Substitutions in an antibody Fv against a ribonuclease P protein

Our target is the ribonuclease P protein component from Nautiliaceae: MSGLNKKEIKDVLKKGKRFYSDNFLLYYLPSDTLKVSPIVSKKISKKAVIRNKIKRRIRYIAYNLLSNGGFAIVAKKDISEYDFEKLYEEFKKLATKIN

We start from this Fv, numbered sequentially along each chain, with H: and L: marking heavy and light residues and target residues left unprefixed: VH: QVQLVQSGAEVKKPGSSVKVSCKASGYTLSRQLIHWVRQAPGQGLEWIGYIIISGDIAEYNQKFKDKATITADESTNTAYMELSSLRSEDTAVYYCARIFLDFDYWGQGTLVTVSS VL: DIQMTQSPSTLSASVGDRVTITCSASSSRSRVHWYQQKPGKAPKLLIYTVDKLQSGVPARFSGSGSGTEFTLTISSLQPDDFATYYCHQPLNPPLTFGQGTKVEVK

A model of the two together, with the target as the first chain:
Amino acid sequence: MSGLNKKEIKDVLKKGKRFYSDNFLLYYLPSDTLKVSPIVSKKISKKAVIRNKIKRRIRYIAYNLLSNGGFAIVAKKDISEYDFEKLYEEFKKLATKIN
Amino acid sequence: QVQLVQSGAEVKKPGSSVKVSCKASGYTLSRQLIHWVRQAPGQGLEWIGYIIISGDIAEYNQKFKDKATITADESTNTAYMELSSLRSEDTAVYYCARIFLDFDYWGQGTLVTVSS
Amino acid sequence: DIQMTQSPSTLSASVGDRVTITCSASSSRSRVHWYQQKPGKAPKLLIYTVDKLQSGVPARFSGSGSGTEFTLTISSLQPDDFATYYCHQPLNPPLTFGQGTKVEVK
Repeated sequence: MSGLNKKEIKDVLKKGKRFYSDNFLLYYLPSDTLKVSPIVSKKISKKAVIRNKIKRRIRYIAYNLLSNGGFAIVAKKDISEYDFEKLYEEFKKLATKIN
Repeated sequence: QVQLVQSGAEVKKPGSSVKVSCKASGYTLSRQLIHWVRQAPGQGLEWIGYIIISGDIAEYNQKFKDKATITADESTNTAYMELSSLRSEDTAVYYCARIFLDFDYWGQGTLVTVSS
Repeated sequence: DIQMTQSPSTLSASVGDRVTITCSASSSRSRVHWYQQKPGKAPKLLIYTVDKLQSGVPARFSGSGSGTEFTLTISSLQPDDFATYYCHQPLNPPLTFGQGTKVEVK
């Protein structure tokens, strides 16, 4: 299990605090552990390889920046080829709003 | 105090495999990324990949995708890297590391020697 | 992928010299680290995020740069500073290192 299980994702999406940026929608519930589930819909890309790349980018950024909690992180755009430095700085700003 | 302690040196024959361990200890960093980096004799540093221990999710440098398998055991806070189909070119020191953006911790390195 | 290109590959210097090592990134970076490595030892972080000195690192080490060009400077080389130095970009997987600069006694 790479992050939140199916039930935990439903709970975070339904009950979690929401935080927004240009490229990310972040849902958060407090937890004693850090679990991150990137969500990339087929509306963002029909190609699985691209969706998986976006998930890898989100995971890497999130696990470097987030404190304990359950997080569902939705990609709002196809960020697979975006400037990684700018994505990181955007996410860092988003992370400062949590708690 | 965070420490990364790796398993001992290995001498292997071509075609075999080896599994290197990296045990993390100290205060709780269980959700942190463990990176694997190699250094062939007289050469520079090459990033192999990372794993998120708590999720057992590994990501690889494309160069090593078919060579390395990175795994973890959260209960023992240990990361593993297995190298398959060993060749003489795989002879190197293999490091595990926690690389943050403002600090890092490195294991002592594991020498893997591949010779006939 | 982000290529990090160091120069020079080898540098001969004497104690007391000012040493400058450069690193060129294939695209603009805001985060570049510098490592020191001695034979048989793991790399040691000296400078993080371009110009920030790691705790316990002597003040004679400094980093600078922006965009694609970065430097590590040793203001007055000491006997302990003969080592190999690597620049590194820690942010965009695959993570990459410069090929290294060996600083050796003249």

Every structure and binding outcome here comes from a model, and none is measured.

We begin with H:H35W and H:S54L. H:H35, in CDR-H1, rests against Y60, while H:S54, in CDR-H2, grazes M1, L34 and Y63. In silico, the variant underperforms the start, which remains the running best. The tryptophan hardly meets Y60 and the leucine only brushes S2, so the added bulk may fit poorly.

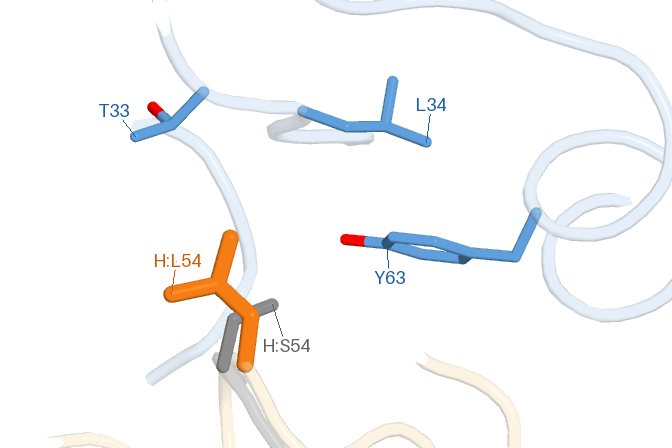
H:S54L near T33, L34 and Y63, with the old side chain gray, the new one orange and target residues blue. Only one of the repeated predictions is pictured each time, with dashes for its possible hydrogen bonds; the text goes by what most predictions agree on, which may be fewer bonds.

Next come H:R31S and L:R29L. The CDR-H1 arginine lies against Y63, and the CDR-L1 arginine forms a salt bridge with E85. The predicted result is a tie, so we keep neither. The serine hydrogen-bonds to the L34 backbone, perhaps offsetting the salt bridge that leucine cannot make.

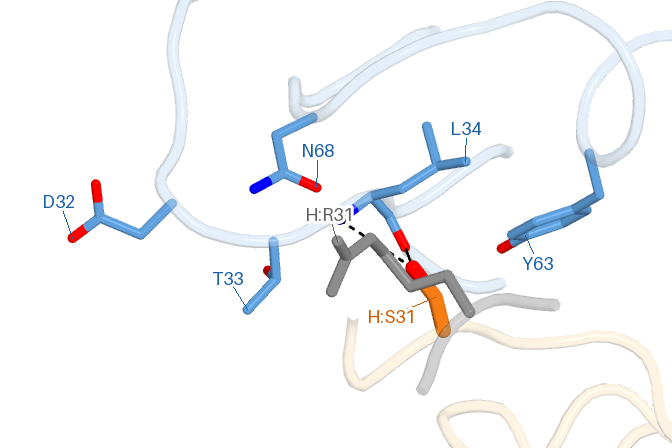
H:R31S beside L34, Y63 and N68.

Now take H:I99Q, in CDR-H3, with L:L91Y, in CDR-L3. The isoleucine skims N64, and the leucine nestles against F84, E85 and Y88. This pair underperforms in silico and is dropped. Glutamine makes only faint contact, tyrosine misses F84, and L:R31 leaves Y88, which suggests poorer packing on this aromatic patch.

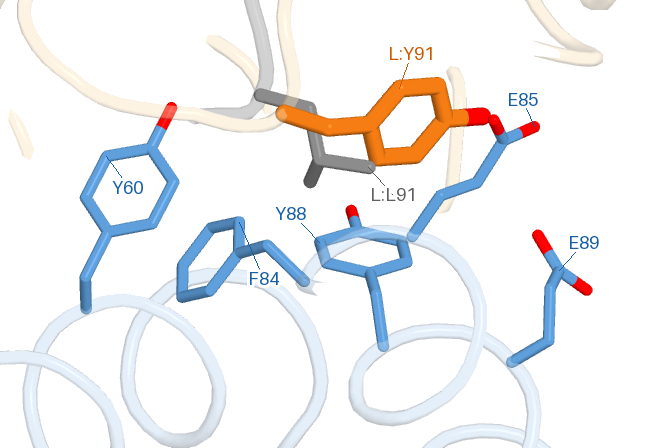
L:L91Y among Y60, F84, E85 and Y88.

H:R31S returns alongside H:I57E, replacing the arginine on Y63 and a CDR-H2 isoleucine on S2 and R59. The variant matches the running best in silico and is set aside. Both new residues sit loosely, and the glutamate forms no salt bridge with R59. The contacts don't explain why the lost packing costs so little.

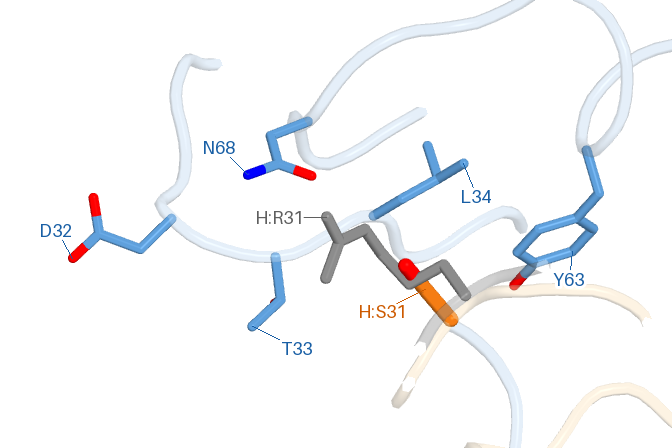
H:R31S with D32, T33, L34 and Y63.

Consider L:S30F with L:P90L. The CDR-L1 serine hydrogen-bonds to E85 through both backbone and side chain, and the CDR-L3 proline's backbone bonds to Y60. We discard this variant, which underperforms in silico. The pose shifts, bringing H:F100 onto Y60, N64 and Y88, but those hydrogen bonds and the L:R29 salt bridge disappear. The new hydrophobic side chains plausibly disturb how the light chain sits.

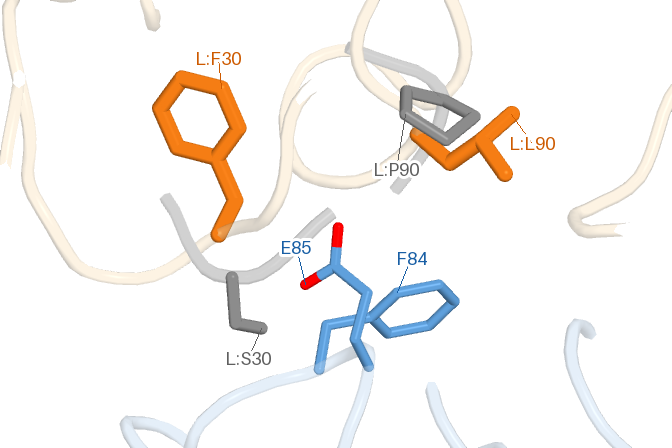
L:S30F and L:P90L near F84 and E85, with the old binder laid onto the new pose.

Now we pair H:R31S with L:R31Y. The heavy-chain arginine touches Y63; the light-chain one touches Y88 and bridges to E89, but lies near the positive K92. The variant outperforms the start in silico and becomes the running best. The serine has no stable contact, whereas the tyrosine lies along E85, Y88 and E89, hydrogen-bonding to E89 and, through its backbone, to E85. A neutral ring probably covers this helix without repelling K92, although neither substitution is tested alone.

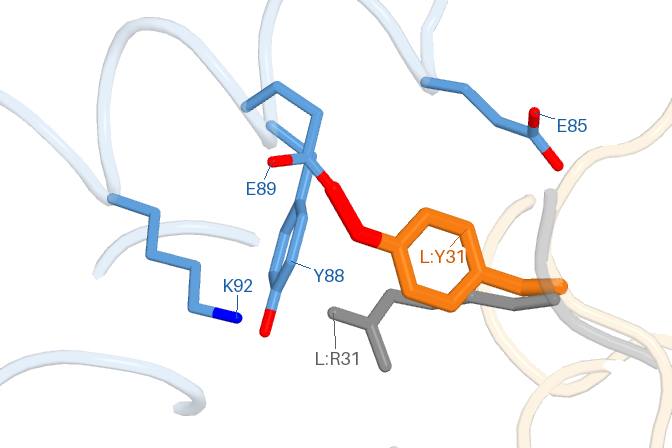
L:R31Y facing E85, Y88, E89 and K92.

On that background we try H:L101P, in CDR-H3, and L:L91E. Both leucines touch Y88, and L:L91 also meets F84 and E85. In silico the pair underperforms, so the leucines stay. Proline reaches F84 and Y88, but glutamate retains only F84, and L:R29 loses its salt bridge. An acid may be unwelcome so near E85, and proline may constrain CDR-H3.

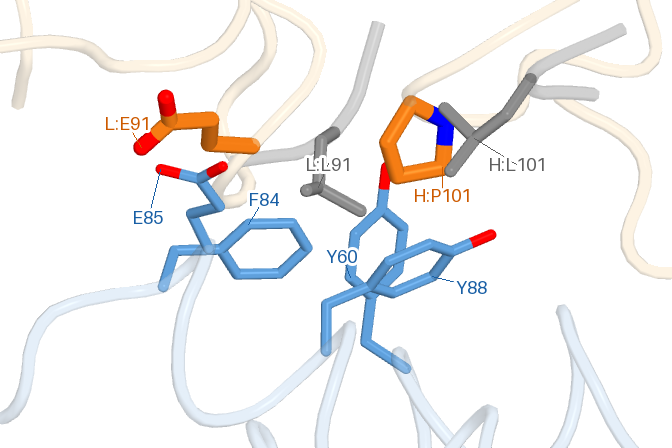
L:L91E and H:L101P around F84, E85 and Y88.

What about H:Y50E with L:Y31L? The first tyrosine, in CDR-H2, leans on Y60, and the second covers E85, Y88 and E89. This variant underperforms by a wide margin in silico and is rejected. The model cannot place it reliably, so we have no new contacts to read. Removing an aromatic ring from each chain may leave too little to hold the pose.

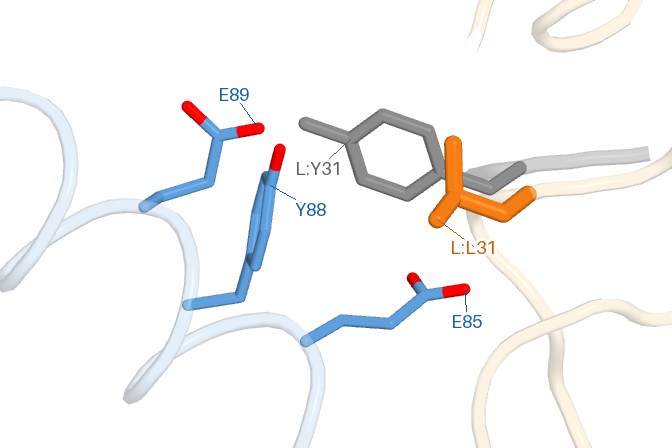
L:Y31L by E85, Y88 and E89, with the variant laid onto the earlier design's pose.

H:G55D and H:F100D put acids in CDR-H2 and CDR-H3, where the old residues just graze S2 and N64, respectively. The computed outcome is level, and the running best stands. H:D55 gains packing and a hydrogen bond with Y63, while H:D100 stays at the edge of N64. Why the gain brings no benefit is unclear from the contacts.

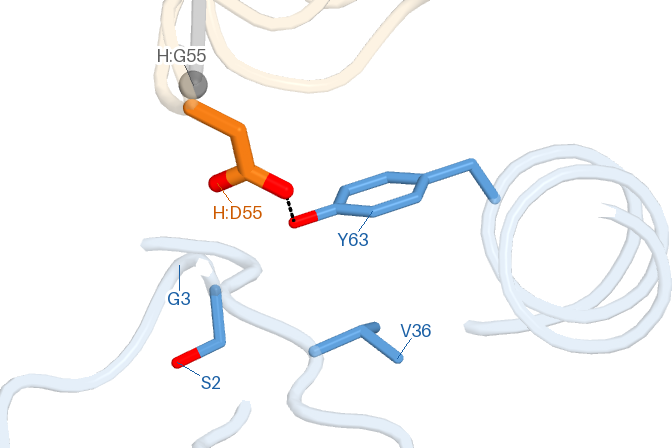
H:G55D near S2, G3, V36 and Y63.

With L:Y31F and L:P93M, we remove the hydroxyl that bonds to E89 and replace a CDR-L3 proline touching Y60 and F84. The variant draws even in silico and is not adopted. Methionine keeps only Y60, but phenylalanine still covers E85, Y88 and E89, suggesting that the ring matters more than its hydroxyl.

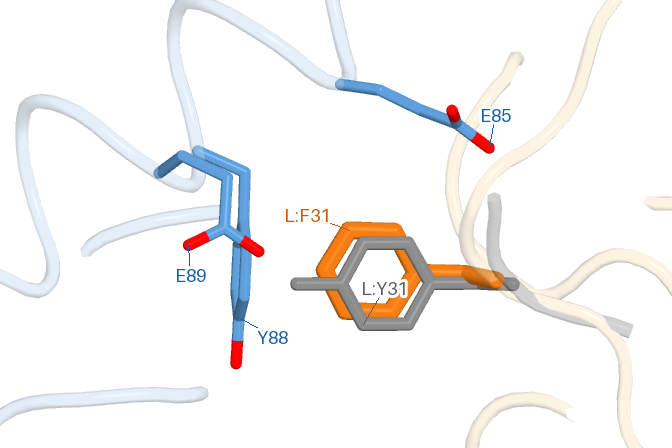
L:Y31F alongside E85, Y88 and E89.

Then come H:L101I and L:N92L, at residues resting on Y88 and F84, respectively. Predicted performance is about the same, and we keep the originals. Each replacement retains its partner, so both sites seem to tolerate a side chain of similar size.

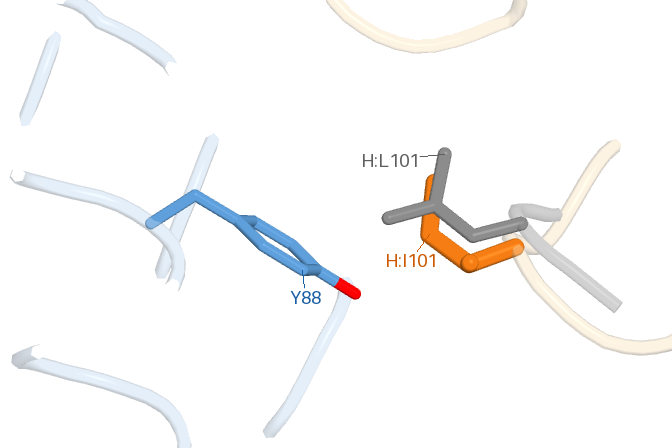
H:L101I next to Y88.

Both chains have a serine at position 30, and we now try H:S30L and L:S30D. The heavy one has no lasting partner, while the light one hydrogen-bonds to E85. In silico this is a tie, and neither is retained. Leucine finds N68; aspartate keeps the backbone bond but brings negative charge near E85. A gain and a penalty may cancel.

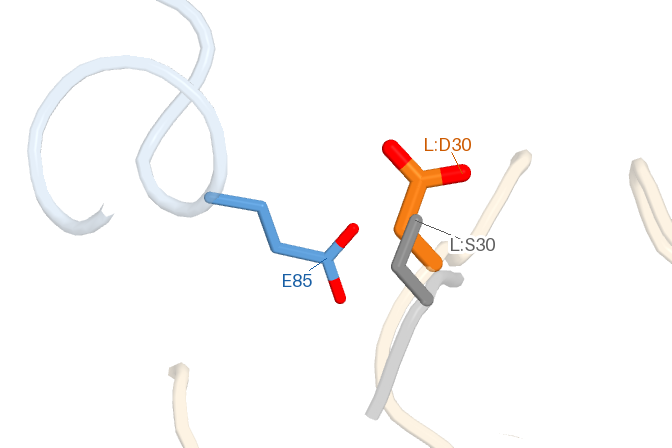
L:S30D next to E85.

H:L33G and H:Y50S change a CDR-H1 leucine and a CDR-H2 tyrosine that both press against Y60. The variant heavily underperforms the running best in silico and goes no further. Glycine loses contact, serine scarcely reaches Y60, and the L:P90 backbone bond to Y60 disappears. Shrinking both side chains likely dismantles the pocket around that ring.

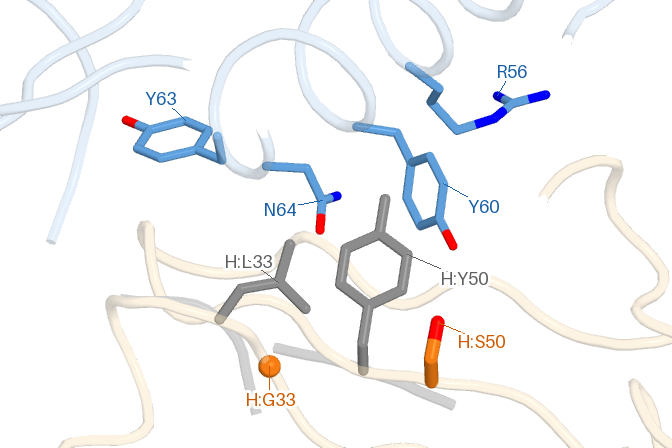
H:L33G and H:Y50S around R56, Y60, Y63 and N64.

Next we combine H:L33V with H:I57E, where the leucine touches Y60 and the isoleucine R59. The pair performs on a par with the running best in silico and is not kept. Valine moves onto Y63 and glutamate forms a salt bridge with R59, possibly making up for reduced contact with Y60.

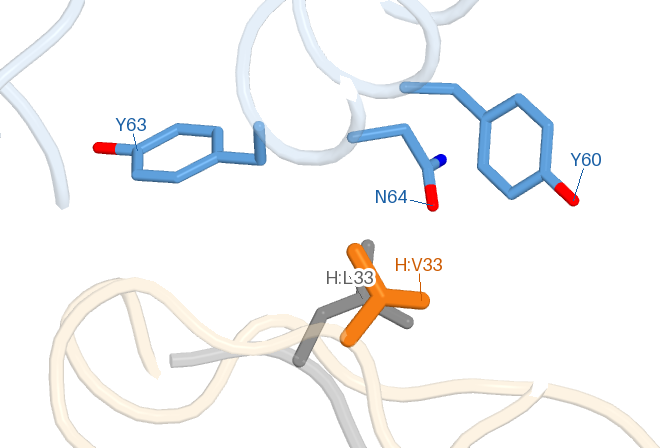
H:L33V beside Y60, Y63 and N64.

H:L101K and L:S30R add two positive charges, replacing the leucine on Y88 and the serine bonded to E85. The variant neither gains nor loses ground in silico, so we leave it behind. Lysine still lies on Y88 but approaches the like-charged K92, while arginine keeps the backbone bond to E85 and reaches E89. Preserving the Y88 packing and that backbone bond may be enough to absorb the changes.

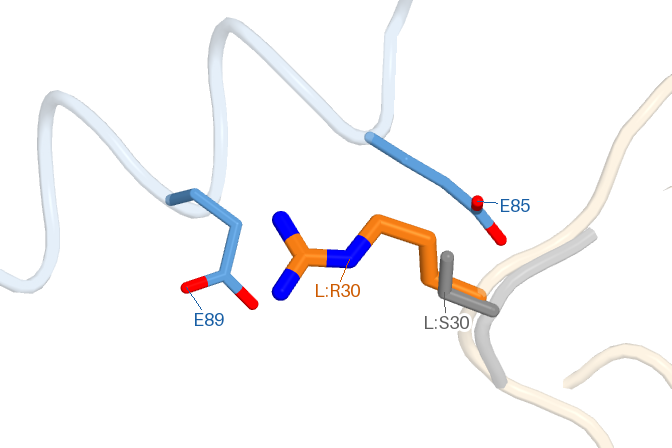
L:S30R near E85 and E89.

H:I57E comes back with H:G55W. The isoleucine still rests on R59, and the glycine only brushes S2. In silico this variant outperforms the running best, and both substitutions carry forward. Tryptophan spreads over S2, G3, P38, R59 and Y63, hydrogen-bonding to Y63, while glutamate lies against R56 and bridges to R59. H:S54 also gains a bond to Y63. Broader packing and complementary charge probably help, but we cannot separate their shares.

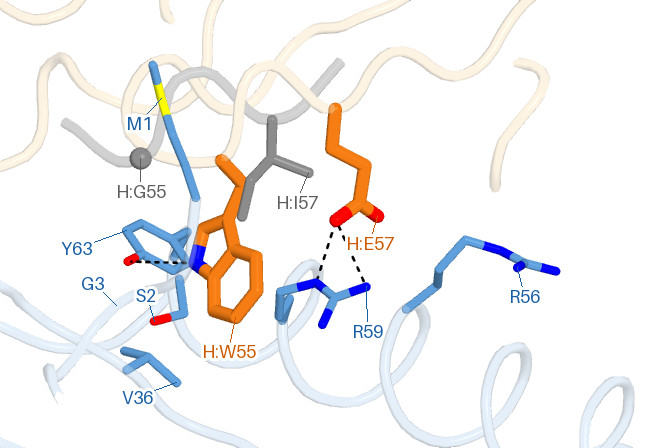
H:G55W and H:I57E among S2, G3, R56, R59 and Y63.

Now consider H:L33V with H:S54A. Here the leucine touches Y60 and Y63, and the serine hydrogen-bonds to Y63. The pair outperforms the running best in silico and takes its place. Valine meets Y60, Y63 and N64, and alanine trades the hydrogen bond for packing on Y63. Nearby, H:I52 reaches Y60, while R56 gains a salt bridge from H:E57 and a backbone bond from H:A58. A few other contacts are lost, but the smaller side chains may let CDR-H2 settle closer to this helix.

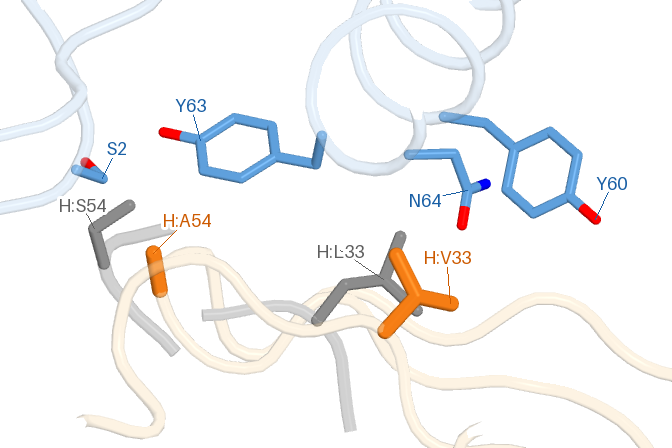
H:L33V and H:S54A beside S2, Y60, Y63 and N64.

That variant is our overall best, and it far outperforms the start in silico. It carries H:R31S, H:L33V, H:S54A, H:G55W, H:I57E and L:R31Y: VH: QVQLVQSGAEVKKPGSSVKVSCKASGYTLSSQVIHWVRQAPGQGLEWIGYIIIAWDEAEYNQKFKDKATITADESTNTAYMELSSLRSEDTAVYYCARIFLDFDYWGQGTLVTVSS VL: DIQMTQSPSTLSASVGDRVTITCSASSSRSYVHWYQQKPGKAPKLLIYTVDKLQSGVPARFSGSGSGTEFTLTISSLQPDDFATYYCHQPLNPPLTFGQGTKVEVK

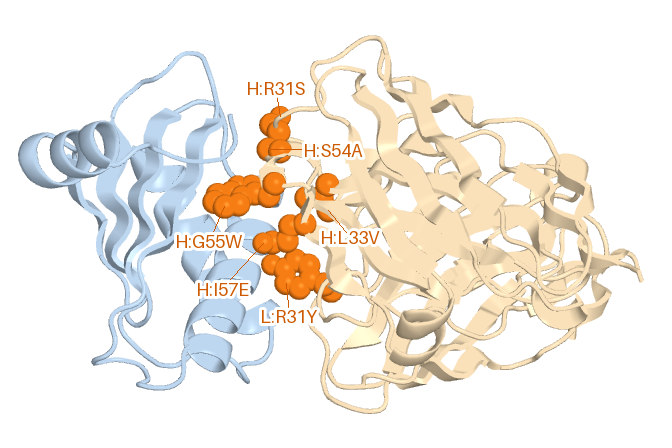
The whole final complex, with the target pale blue, the binder pale orange and side chains that differ from the start as orange spheres.

So what does this target want? The predictions favor a binder that covers two helical patches, though paired substitutions leave each position's share uncertain. Around Y60 and Y63, they favor aromatic rings at H:Y50 and H:W55, with compact nonpolar neighbors at H:V33, H:I52 and H:A54. The acids H:E57 and H:E59 complement the adjacent R56 and R59.

On the patch from F84 to E89, they favor a neutral ring at L:Y31, aliphatic packing from L:L91 and H:L101, and backbone hydrogen bonds from CDR-L1 to E85. They argue against stripping the side chains around Y60, adding bulk at H:H35 together with heavy position 54, pairing L:S30F with L:P90L, or replacing L:L91 with a ring or an acid.